Engineer: How does a binder grip a patch of prolines, hydrophobic side chains and polar groups, covering the greasy parts while replacing the hydrogen bonds that water supplied? Our target is kyphoscoliosis peptidase from Plakobranchus ocellatus, and our binder is a nanobody.

Target: MQRSQEDLEEQVKVSYGDFCELRSLKHPPQAVKELFLALLLLLGEPVHKATDWRRRLRLLKTSKRDGVLQRMVELNVRHIDLGTALKAKDALKPFTVEIMRNVSAAAASFFLWACAMIEAVELQAADGK

Starting nanobody: EVQLLESGGGLVQPGGSLRLSCAASGRTSSIFLMAWFRQAPGKERELVSEIYSSGRIYYADSVKGRFTISRDNSKNTLYLQMNSLKPEDTAVYYCNAAANRRGSIYYYWGQGTLVTVSS

The predicted pose of the binder on its target:
């Protein structure tokens, strides 16, 4: 268990403890709220059924500590709808990696991961015209 | 350690204006975000507006176009200019600062200033 989690953390460049800290914020900055919205969209969660921070956090149920990290590592961009990726892109558009880095290292890492996934979906859509 | 002190609240008629101030003191160098929240009686505290150290600004939909957040870095002071005030803007307004210290996020709150919009 411990070795598997360390491997997942290295692949996505995010500590699970840091992820949990962001999730525990009672009054998260808008940058964190939009970051988690983009994460949920890319993971295929039904965000339209959860319009506030607390309800959206429940969509990220983790019966194990590495559940969300495992899902990020295993994400297949070929299965992500372009429209969904563009919604995630729109959520992140007001922010930069520098803004996210000032929030935390974990926020910056999630941001870069999400941007990479969105770009991969966009490239795949362009390639398959 | 950061201390925040709000001022500028009061009673105004609908359509009126107020300018809130929040003086920040102490160890302010690690602050990445300052914000205004408000809490109406019987309601949860809600975000009104925030400003990042980069200059990026966010407004809640309910105040967009009526309220303006700004910061004077030379005085370590955050402002909220509130125009076209409505009775639904009645609340205690709180100044908030967020800082990152060694990877942990710390929040600091002022004591609040009351704004009442009533005829």

Analyst: The structures here are predicted and the binding outcomes computed from them, so neither is measured. Numbering is sequential along each chain, with no antibody scheme. The nanobody's CDR1 lies against target Pro29, Asn102 and Val103, CDR2 spans target Gln30 and Ile99, and CDR3 reaches target Leu25 and His27.

Engineer: The first trial is F32W+S104R. Binder Phe32 rests on target Asn102 and Val103, while binder Ser104 grazes target Glu21. What is the expected affinity change?

Analyst: A large decrease, so the starting sequence remains the working design. Trp32 additionally reaches target Pro29, and Arg104 still only grazes Glu21. The pose shifts, costing binder Tyr52 its Pro29 contact and its hydrogen bond to target Gln30. The bulkier indole may be displacing the binder.

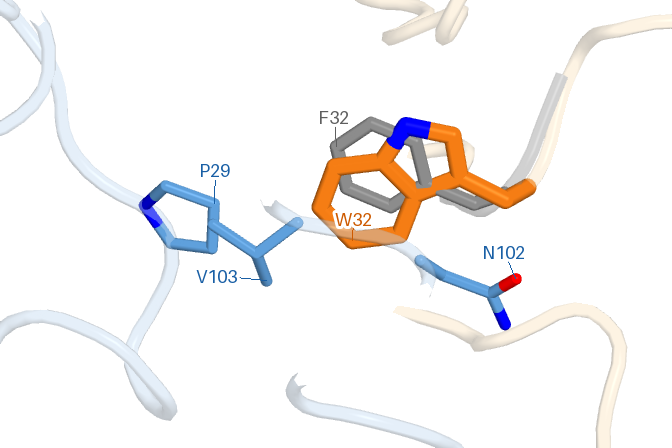
F32W beside target Pro29, Asn102 and Val103, with the old side chain gray, the new orange and the target blue. Only one of the repeated predictions is pictured each time, with dashes for its possible hydrogen bonds; the description keeps to bonds found in a majority of the models.

Engineer: In L33I+S54N+I105L, binder Leu33 touches target Pro29, Ser54 touches Ile99, and Ile105 meets Leu25 while its backbone hydrogen-bonds to Glu21. Would this be expected to raise or lower binding?

Analyst: Raise it, most likely, and all three carry forward. Their packing partners remain, though the Glu21 bond goes. Binder Asn100 switches its hydrogen bond from target Val103 to Asn102, Tyr107 replaces Tyr52 against Pro29, and Arg56 leaves Ile99. Subtle reseating may explain the gain.

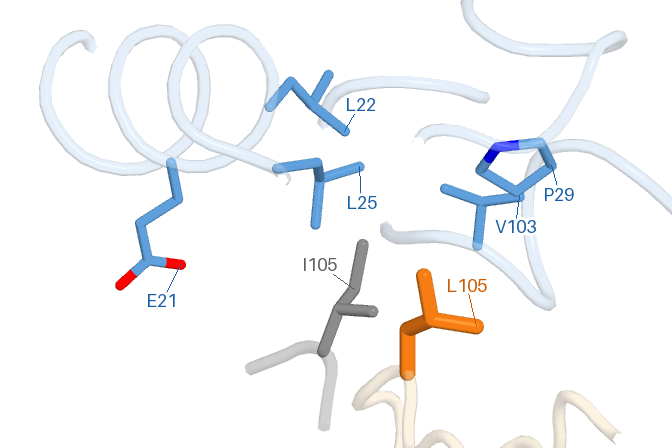
I105L among target Glu21, Leu22, Leu25, Pro29 and Val103.

Engineer: Binder Arg56 touches target Pro94, while Arg102 in CDR3 has no consistent partner. Verdict on R56V+R102G?

Analyst: Beneficial, by prediction, so both join the working design. Val56 keeps Pro94, and Gly102 remains unengaged. A nonpolar side chain may suit the proline ring, but the unchanged contacts don't explain the gain.

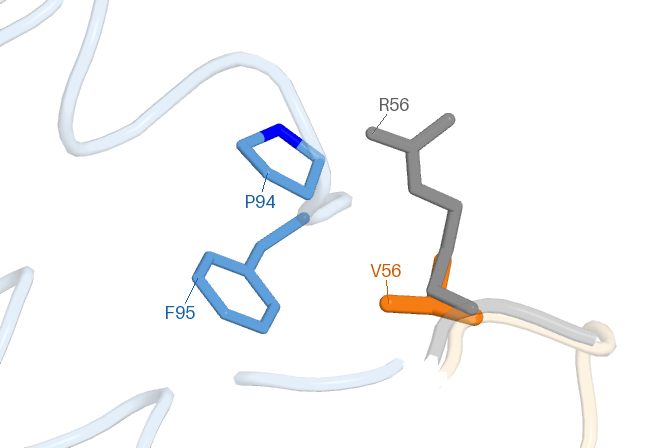
R56V beside target Pro94 and Phe95.

Engineer: Binder Ser53 skims target Ile99, and Tyr58 lies against target Gln30. What affinity change is expected for S53Y+Y58M?

Analyst: None to speak of, so neither is kept. Tyr53 settles against Ile99, and Met58 adds target Phe95 while keeping Gln30. Extra contact need not improve a design.

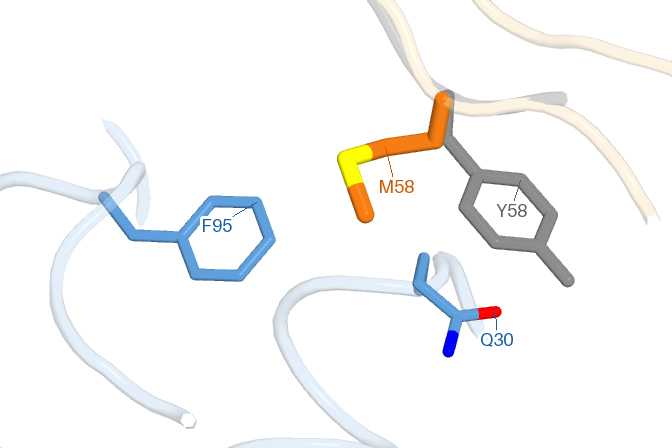
Y58M near target Gln30 and Phe95.

Engineer: Binder Asn54 touches target Ile99, and Asn100 hydrogen-bonds to the backbone of target Asn102. Would N54A+N100Q raise or lower predicted binding?

Analyst: Lower it sharply, and we keep neither. No reliable pose emerges. Glutamine's extra carbon might misplace the bonding amide, or alanine might give up useful contact.

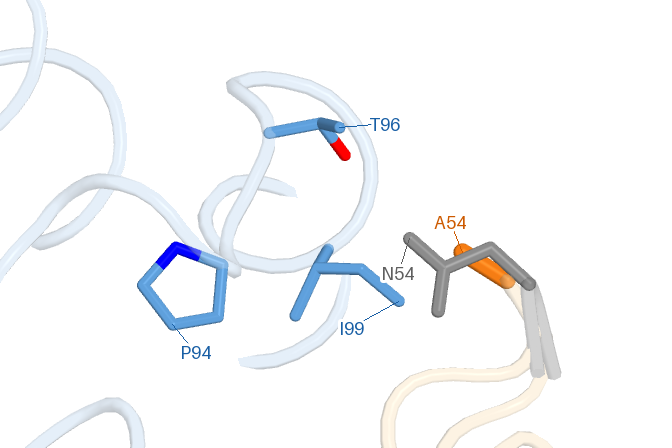
N54A laid onto the earlier design's pose, near target Pro94, Thr96 and Ile99.

Engineer: Binder Phe32 covers target Asn102 and Val103, Tyr58 meets Gln30, and Leu105 touches Leu25 and Val103. Verdict on F32P+Y58E+L105G?

Analyst: Severely detrimental in the model, so it is dropped. The binder cannot be placed confidently. Three packing side chains go at once, and proline and glycine could also alter the loops' shapes.

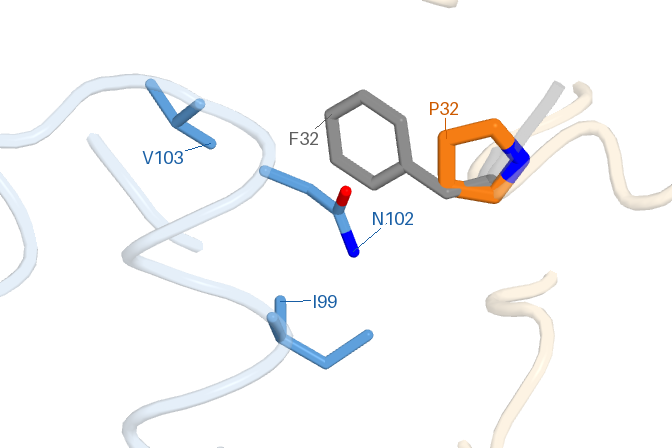
F32P laid onto the earlier design's pose, near target Ile99, Asn102 and Val103.

Engineer: Binder Val56 touches target Pro94, Asn100 bonds to Asn102, and Tyr107 lies on His27 and Pro29, hydrogen-bonding to the His27 backbone. What is the expected affinity change for V56F+N100I+Y107E?

Analyst: A large decrease, leaving the working design unchanged. The pose is uncertain. Isoleucine's side chain cannot hydrogen-bond, which is one plausible cause among three mutations.

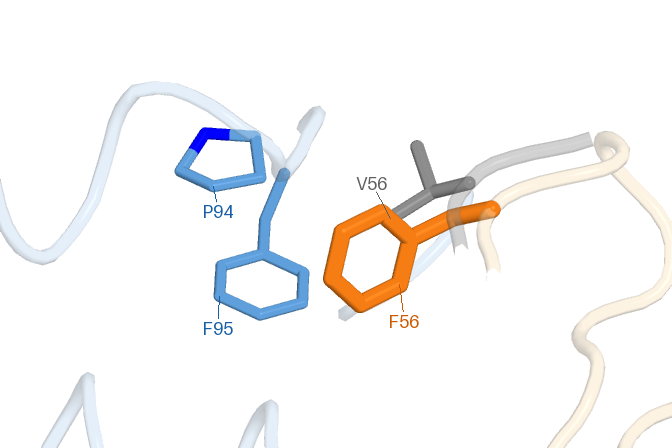
V56F beside target Pro94 and Phe95.

Engineer: With binder Val56 on target Pro94 and Tyr58 on Gln30, would V56M+Y58I be expected to raise or lower binding?

Analyst: Lower it, most likely, so neither stays. Met56 adds target Phe95, and Ile58 retains Gln30. Branched isoleucine may fit less well than a flat ring, though the contacts show no clear cause.

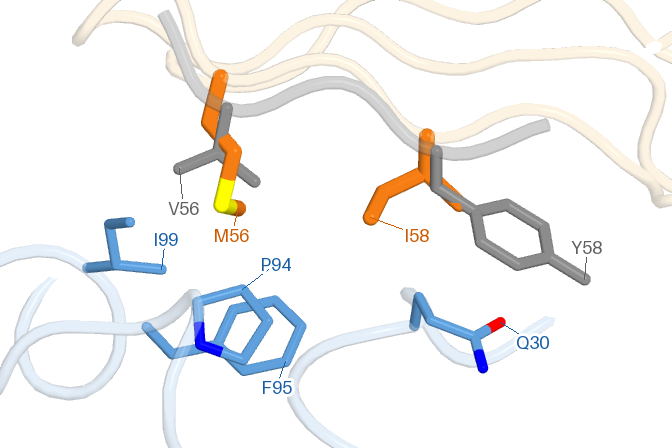
V56M+Y58I with target Gln30, Pro94, Phe95 and Ile99.

Engineer: N54D+Y107E changes binder Asn54, against target Ile99, and Tyr107, against His27 and Pro29. What happens to predicted affinity?

Analyst: Very little, and the working design stands. Asp54 keeps Ile99, while Glu107 loses the hydrogen bond and only brushes His27. The tyrosine seems less important than its contacts suggest, unless Asp54 compensates.

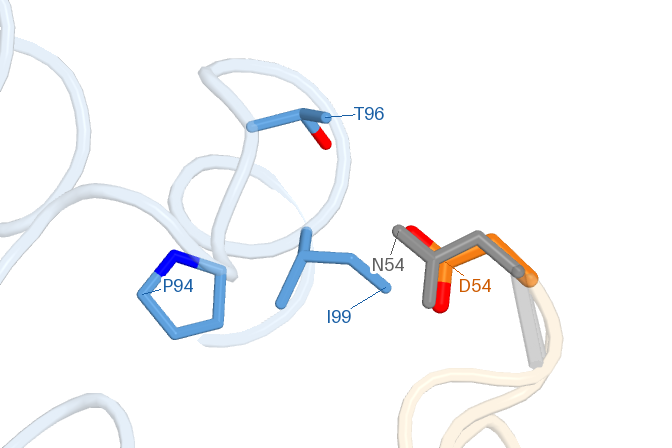
N54D near target Pro94, Thr96 and Ile99.

Engineer: Binder Tyr52 hydrogen-bonds to the backbone of target Gln30 and Ala31 and nestles against Ala31, Phe95 and Ile99. Phe32 covers target Asn102 and Val103. Verdict on F32D+Y52T?

Analyst: Strongly detrimental, by prediction, and discarded. No dependable pose remains. Threonine is probably too short to bridge those target segments, and aspartate would put charge against hydrophobic Val103.

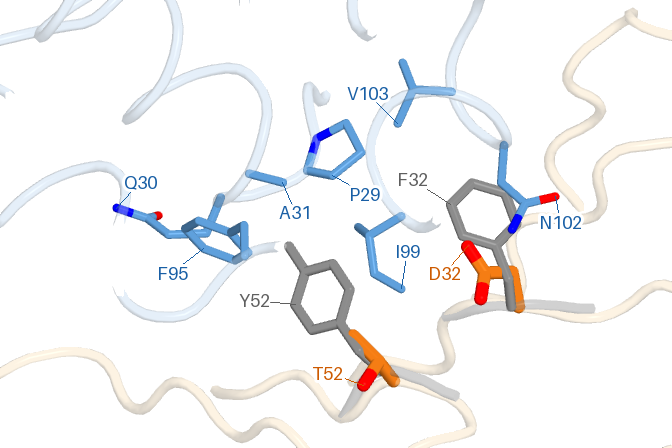
F32D+Y52T laid onto the earlier design's pose, near target Gln30, Ala31, Phe95, Asn102 and Val103.

Engineer: Binder Val56 still touches target Pro94, and Asn100 bonds to Asn102. Would V56Y+N100S raise or lower modelled binding?

Analyst: Raise it, most likely, making this the working design. Tyr56 covers target Pro94 and Phe95, while Ser100 keeps the bond to the Asn102 backbone. Aromatic rings pack well against proline, and serine offers a compact hydrogen-bonding group, so either could contribute.

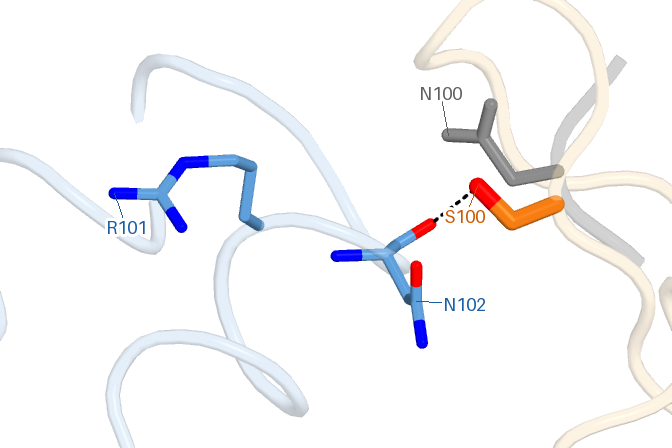
N100S beside target Arg101 and Asn102.

Engineer: Binder Ile33 sits on target Pro29, and Tyr52 bridges the target's Gln30 backbone and Phe95. Verdict on I33T+Y52N?

Analyst: Predicted to be very detrimental, so neither is kept. The model finds no convincing placement. Asparagine can hydrogen-bond but probably lacks tyrosine's reach, and threonine offers Pro29 less hydrophobic surface.

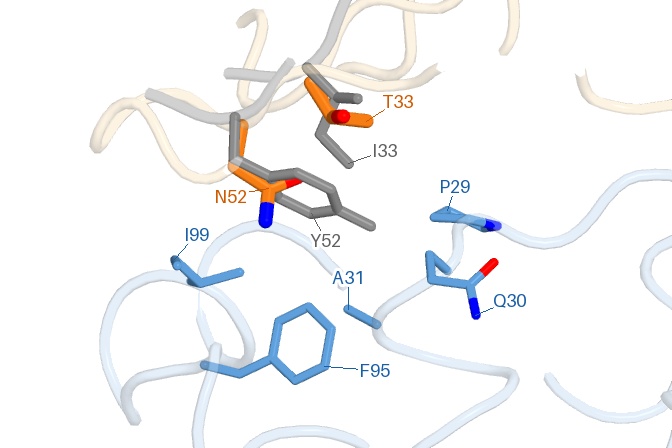
I33T+Y52N with target Pro29, Gln30, Ala31, Phe95 and Ile99.

Engineer: F32T+Y107E replaces the binder rings that cover target Asn102 and Val103, and His27 and Pro29, respectively. What affinity change is expected?

Analyst: A large decrease, so the working design holds. Thr32 loses Val103, and Glu107 only skims His27. Binder Tyr52 also loses target Phe95, and Asn54 loses a hydrogen bond to the target's Pro94 backbone. Since Y107E is tolerated alongside N54D, F32T is the likelier cause.

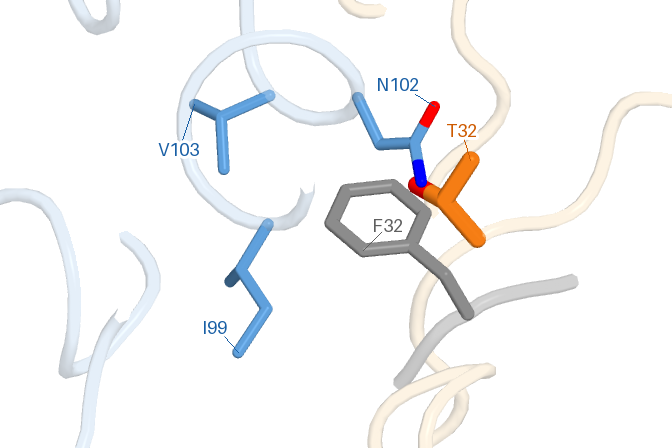
F32T near target Ile99, Asn102 and Val103.

Engineer: Binder Ile33 touches target Pro29, and Ser53 just reaches Ile99. Would I33F+S53F be expected to raise or lower binding?

Analyst: Lower it, most likely, and both are dropped. Phe33 still meets Pro29, while Phe53 finds no lasting partner. The added bulk apparently buys no useful packing.

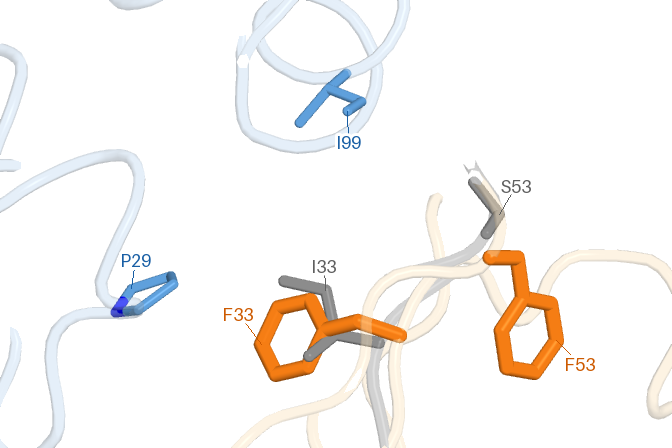
I33F+S53F with target Pro29 and Ile99.

Engineer: Binder Glu50 touches target Pro29 and Gln30, hydrogen-bonding to the latter's backbone, and Tyr58 also meets Gln30. Verdict on E50D+Y58E?

Analyst: Detrimental in the prediction, so neither stays. Glu58 keeps Gln30, but Asp50 disengages from the target, probably because it is one carbon shorter.

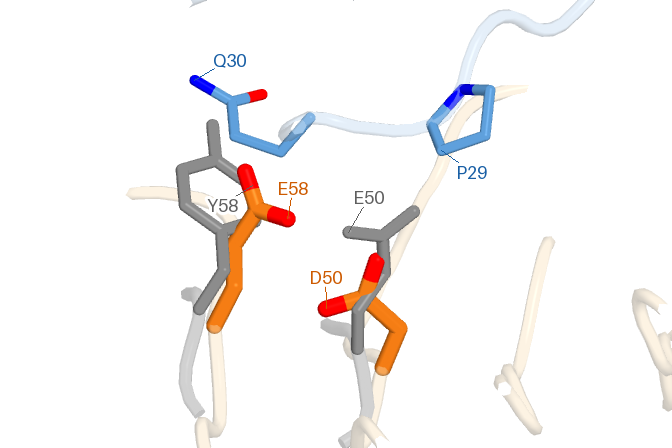
E50D+Y58E beside target Pro29 and Gln30.

Engineer: Which design is best overall?

Analyst: The one carrying L33I+S54N+R56Y+N100S+R102G+I105L. Its modelled interface is confident, and it is predicted to bind far better than the start.

Final nanobody: EVQLLESGGGLVQPGGSLRLSCAASGRTSSIFIMAWFRQAPGKERELVSEIYSNGYIYYADSVKGRFTISRDNSKNTLYLQMNSLKPEDTAVYYCNAAASRGGSLYYYWGQGTLVTVSS

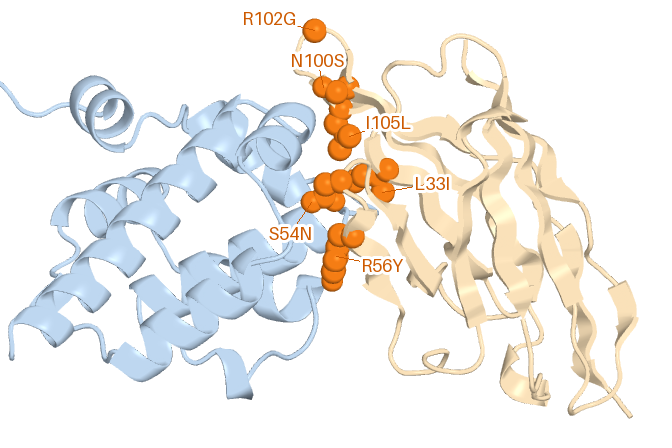
The final complex, with the target pale blue, the binder pale orange and side chains differing from the start as orange spheres.

Engineer: What does this target want from a binder?

Analyst: The predictions favor binder Phe32 over target Asn102 and Val103, and Tyr52 linking the target's Gln30 and Ala31 backbone to Phe95 and Ile99. Every trial replacing either fares far worse, although no mutation is tested alone.

They also favor polar side chains of suitable length to reach the target backbone: binder Glu50 to Gln30, Asn54 to Pro94, and Ser100 to Asn102. Packing comes from binder Ile33 on target Pro29, Leu105 on Leu25 and Pro29, Tyr56 on Pro94 and Phe95, and Tyr58 on Gln30. Framework Phe37, Arg45 and Trp109 surround target His27, and Glu44 forms a salt bridge with target Arg54, though these go untested. Binder Tyr107 appears more replaceable.

The predictions argue against shrinking the binder's rings at 32 and 52, enlarging 32 or 33, shortening 50, or putting a longer or nonpolar side chain at 100. Aromatic bulk at 53 brings no predicted benefit.